The target is oligoribonuclease from Bacillaceae.

Target sequence: MSQRDSKDHVNKKEAAKKEPTYNKSELVTNANAAFNVSPEVVVGALNSFEKEIFTVDEVKSAINKFMKRKV

Starting nanobody, numbered sequentially along the chain: QVQLQESGGGLVQAGGSLRLSCAASGSTSRFAYMGWYRQAPGKEREFVAAINLVGVTKYADSVKGRFTISRDNAKNTVYLQMNSLKPEDTAVYYCAVKALTATGREYWGQGTQVTVSS

Every structure and every change in binding here is a computed prediction, not a measurement.

## T28N+V56S

Introducing T28N+V56S into the binder increases its predicted affinity. Position 28, in CDR1, has no lasting target contact before or after, and position 56, in CDR2, only grazes target N36 either way. The contacts don't explain the gain, but this becomes our parent sequence.

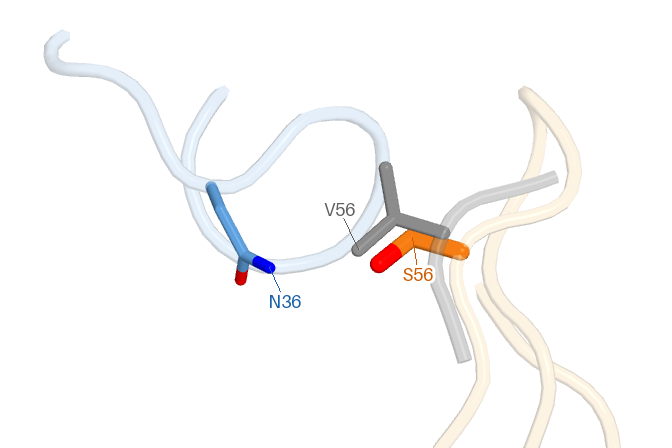
Binder V56S beside target N36, with the old side chain gray, the new one orange and target residues blue. Throughout, dashed lines are the polar contacts of just the one model drawn; some don't hold up in repeat predictions, and the text doesn't count them.

## R30L+L100I+A102V

So, R30L+L100I+A102V versus the parent sequence: the variant is predicted to bind tighter. In CDR1, R30 hydrogen-bonded to target T21's backbone and lay against Y22; L30 bonds to Y22 through its own backbone and packs against target V56. In CDR3, I100 keeps leucine's contacts with target Y22, E26 and N30, while V102 reaches target S25 and E26, where alanine merely brushed T29.

Elsewhere, binder S29, N52 and L53 gain hydrogen bonds, though L53 and K98 lose some packing. A closer overall fit may explain the gain, and we keep all three substitutions.

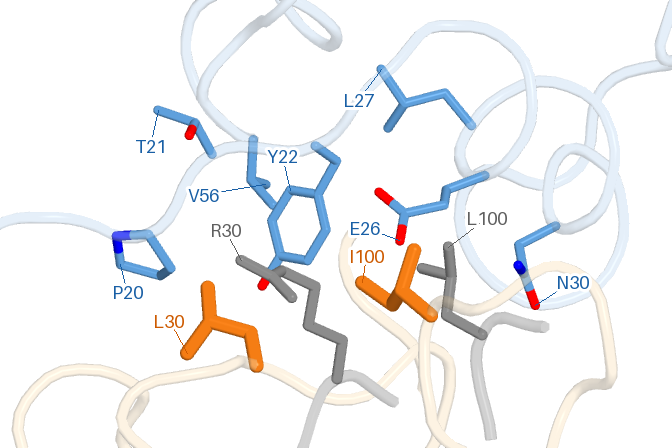
Binder L100I and R30L among target Y22, E26, N30 and V56.

## S29I+A32V+T101S

With S29I+A32V+T101S, predicted binding weakens sharply, and no reliable bound structure emerges. Isoleucine cannot make S29's side-chain hydrogen bond to target Y22, and valine may crowd the spot where A32 meets target N30, A33 and A34. T101 bonded to target N30 through its backbone, which serine also has. We keep the parent sequence.

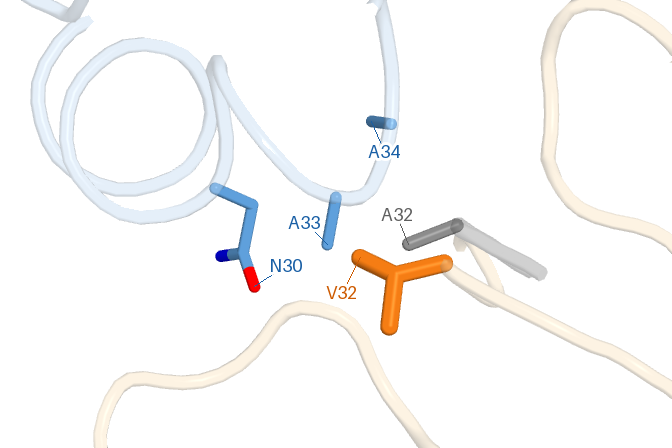
Binder A32V beside target N30, A33 and A34.

## S29A+N52D

The likely effect of S29A+N52D is much weaker predicted binding, with no trustworthy placement on the target. Alanine removes the hydroxyl that could bond to target Y22. In CDR2, N52 rested on target A34 and hydrogen-bonded to N36; aspartate adds a charge and loses the amide's donor group. Either could matter, and neither is kept.

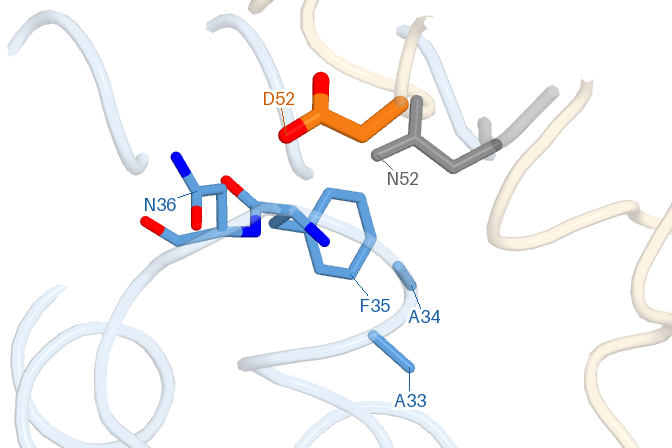
Binder N52D beside target A33, A34, F35 and N36.

## S29Y+S56I+V102A

Grafting S29Y+S56I+V102A onto the parent sequence greatly loosens its predicted grip, leaving the bound arrangement uncertain. In the parent, S29 and S56 hydrogen-bond to target Y22 and N36 respectively, and V102 covers target S25 and E26. Enlarging both serines while trimming the valine plausibly disturbs all three sites, so we discard this variant.

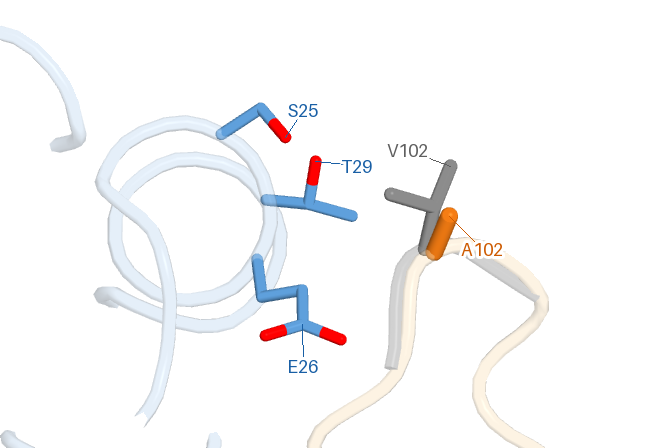
Binder V102A beside target S25, E26 and T29.

## A32V+V102S

Introducing A32V+V102S greatly decreases predicted affinity, and the binder finds no convincing position. Valine may be too bulky against target N30, A33 and A34, while serine offers target S25 and E26 less nonpolar surface than V102 did. We cannot separate the two effects, and the parent sequence stays.

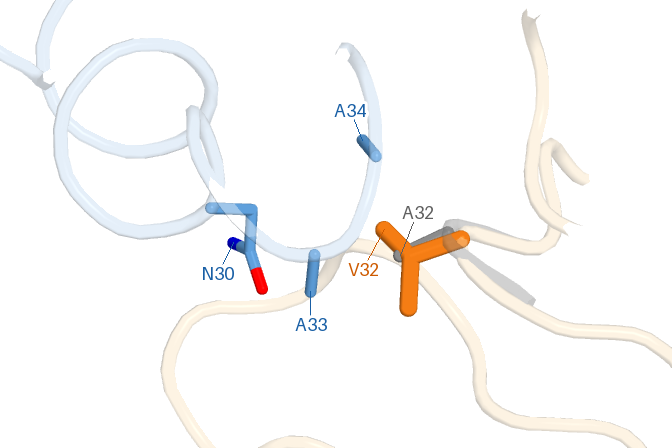
Binder A32V with target N30, A33 and A34.

## S29Y+I100L+V102A

So, S29Y+I100L+V102A against the parent sequence: the variant is predicted to bind far more weakly. Y29 trades serine's hydrogen bond for packing against target P20 and Y22. L100 meets the same residues as isoleucine, but A102 only skims target E26 and T29, and binder K98 loses a hydrogen bond to target N30. The new aromatic contact apparently cannot offset these losses, and nothing carries forward.

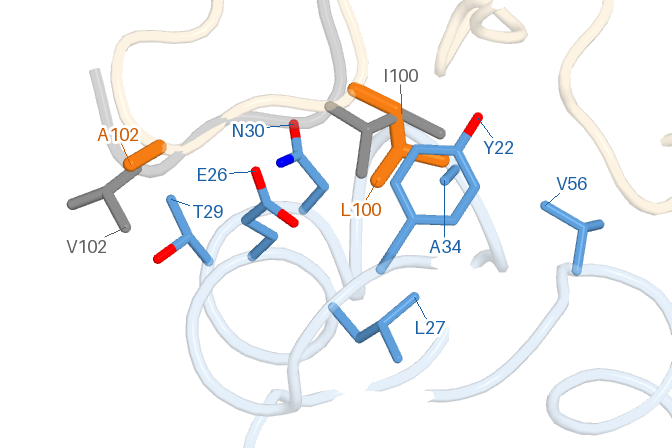
Binder I100L and V102A near target Y22, E26, T29 and N30.

## S29K

With S29K, predicted binding improves. Serine hydrogen-bonded to target Y22; lysine packs against that residue and hydrogen-bonds to the backbone of target T21. Its long hydrocarbon stem and polar tip probably let it do both jobs along this target loop. This lone substitution earns the credit and joins the parent sequence.

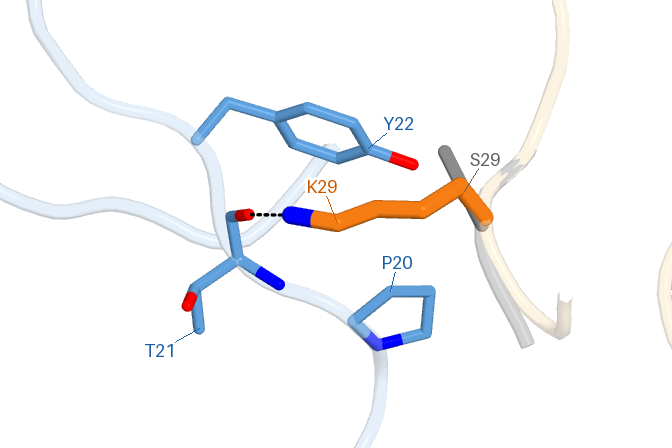
Binder S29K beside target P20, T21 and Y22.

## Y33T+G55D

The likely effect of Y33T+G55D is stronger predicted binding. In CDR1, threonine rests on target A33 just as tyrosine did, and in CDR2 neither glycine nor aspartate holds a target contact. The contacts leave this gain unexplained, and both substitutions enter the parent sequence.

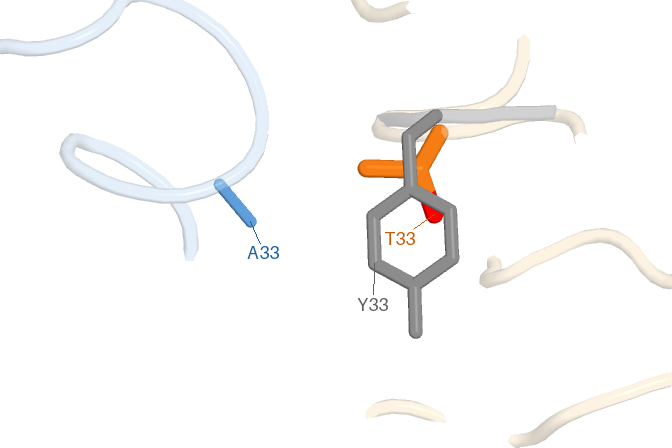
Binder Y33T beside target A33.

## N28F+L53M+K98L

Grafting N28F+L53M+K98L onto the parent sequence loosens its predicted grip considerably. Positions 28 and 98 remain at the fringe of the interface. M53 preserves leucine's packing against target A34, F35 and V56, and its backbone hydrogen bonds. Binder K29 even gains a salt bridge to target E26, and binder N52 a bond to target A34's backbone. The contacts don't account for the loss, and we drop the variant.

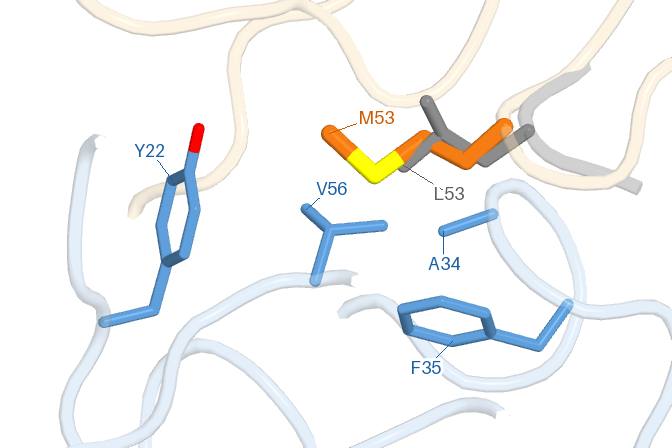
Binder L53M among target Y22, A34, F35 and V56.

## K29L+L30D

Introducing K29L+L30D lowers predicted affinity by a large margin. L29 loses lysine's bond to target T21 and only brushes P20 and Y22. D30 keeps leucine's contacts and adds packing and another hydrogen bond with target Y22, but it puts a charge against nonpolar target V56. The cost of shielding that charge from water, or the lost lysine contacts, may be responsible. The parent sequence stands.

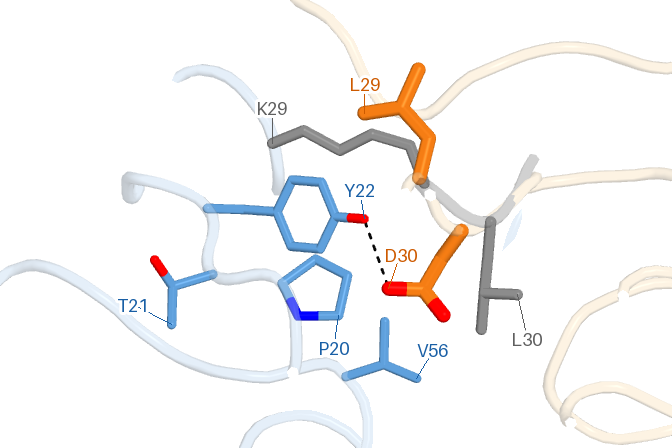
Binder L30D and K29L beside target P20, T21, Y22 and V56.

## K29M+A32T+L53E

So, K29M+A32T+L53E versus the parent sequence: predicted binding is far weaker, with no dependable model of the complex. Methionine lacks the amino group for bonding to target T21, and threonine adds bulk against target A33 and A34. Glutamate brings charge to where leucine met the nonpolar target A34, F35 and V56. Any of these could hurt, and we keep none.

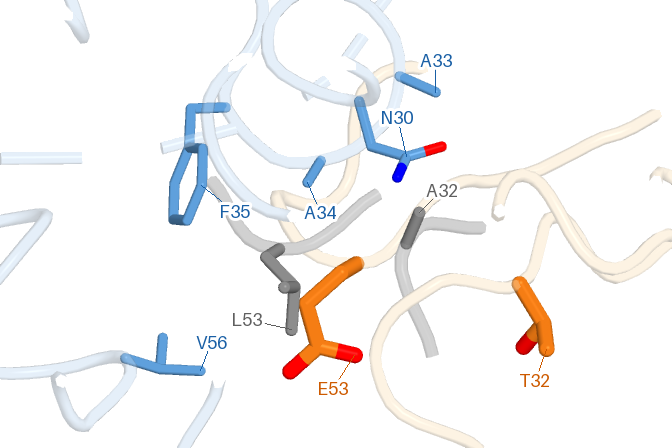
Binder L53E and A32T near target N30, A33, A34, F35 and V56.

## A32F+N52V

With A32F+N52V, predicted binding falls steeply, and the binder cannot be placed with confidence. Phenylalanine probably needs more room than alanine had against target A33 and A34. Valine cannot supply N52's side-chain hydrogen bonds to target N36 and the backbone of A33. We stay with the parent sequence.

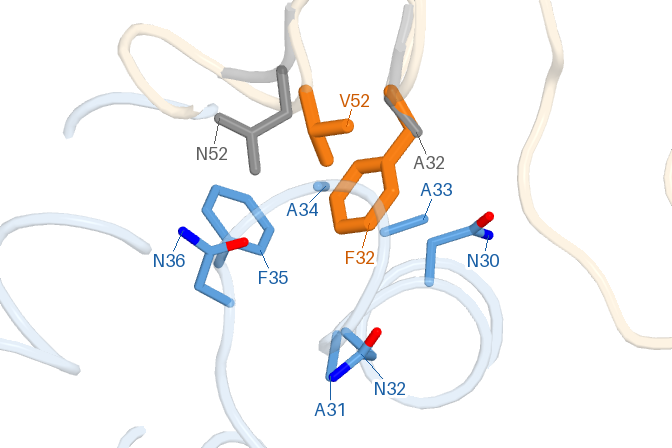
Binder A32F and N52V, laid onto the earlier design's pose, beside target residues N30 through N36.

## T33K

The likely effect of T33K is that predicted binding stays about as strong as before. Lysine touches target A33 as threonine did, although binder N52 loses its bond to that residue's backbone. Tyrosine made the same contact, so this position seems able to accommodate quite different side chains. We retain threonine.

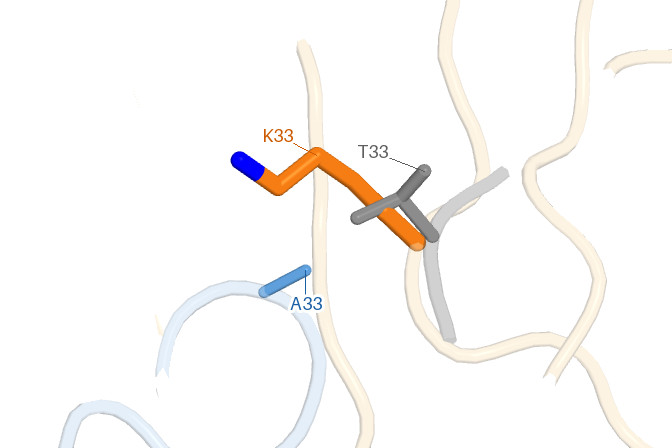
Binder T33K beside target A33.

## L53Y

Grafting L53Y onto the parent sequence loosens its predicted grip substantially. Tyrosine keeps the backbone bond to target A34 and the packing with A34 and V56, but loses F35 and leans on K60 instead of hydrogen-bonding to it. Binder L30 also loses touch with target V56. The ring probably fits this hydrophobic patch poorly and disturbs its neighbor, so leucine stays.

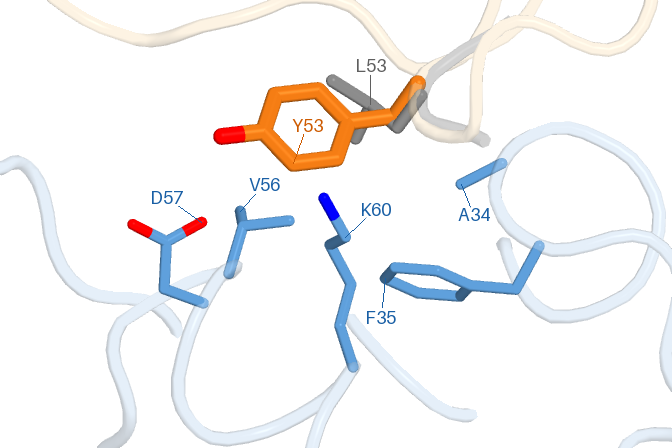
Binder L53Y among target A34, F35, V56, D57 and K60.

## V54I

Introducing V54I leaves predicted affinity essentially unchanged. Both side chains sit against target F35, N36 and K60, and binder N52 gains a bond to target A34's backbone. The extra carbon seems to fit without adding much, so we keep valine.

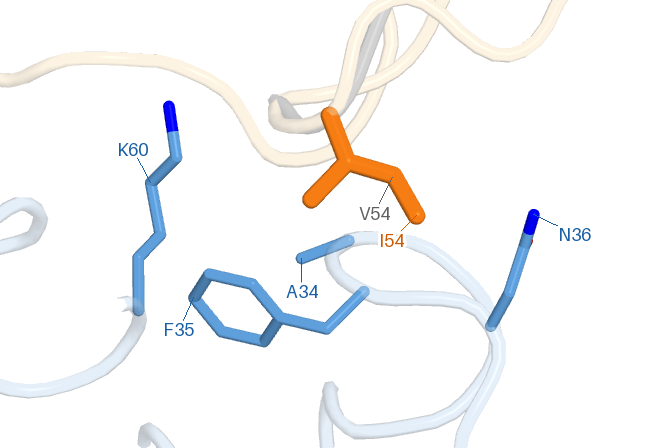
Binder V54I beside target A34, F35, N36 and K60.

## What this target wants

The best design carries T28N+S29K+R30L+Y33T+G55D+V56S+L100I+A102V. It is predicted to bind far better than the starting nanobody, with a confidently modelled interface.

Final sequence: QVQLQESGGGLVQAGGSLRLSCAASGSNKLFATMGWYRQAPGKEREFVAAINLVDSTKYADSVKGRFTISRDNAKNTVYLQMNSLKPEDTAVYYCAVKAITVTGREYWGQGTQVTVSS

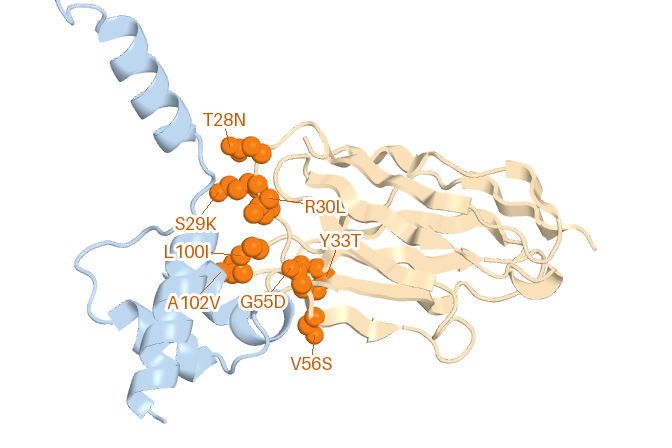
The final complex, with the target pale blue, the binder pale orange and side chains that differ from the start as orange spheres.

In CDR1, the predictions favor lysine at 29, whose stem and tip engage target Y22 and T21, then leucine at 30 against target V56 and a small alanine at 32 against target A33 and A34. Position 33 is more forgiving.

In CDR2, they favor leucine at 53 on the patch formed by target A34, F35 and V56, with valine or isoleucine beside it at 54. Neutral polar N52 and S56 supply hydrogen bonds to target N36. In CDR3, they favor branched hydrophobic residues at 100 and 102, covering target Y22, S25, E26 and N30, while the backbone of binder T101 bonds to target N30.

The clearest thing to avoid is tyrosine at binder position 53, which lowers predicted binding on its own. The predictions also discourage enlarging 32, shrinking 102, replacing N52, losing the polar group at 29, and putting acids at 30 or 53, though each of those changes appears only alongside other substitutions.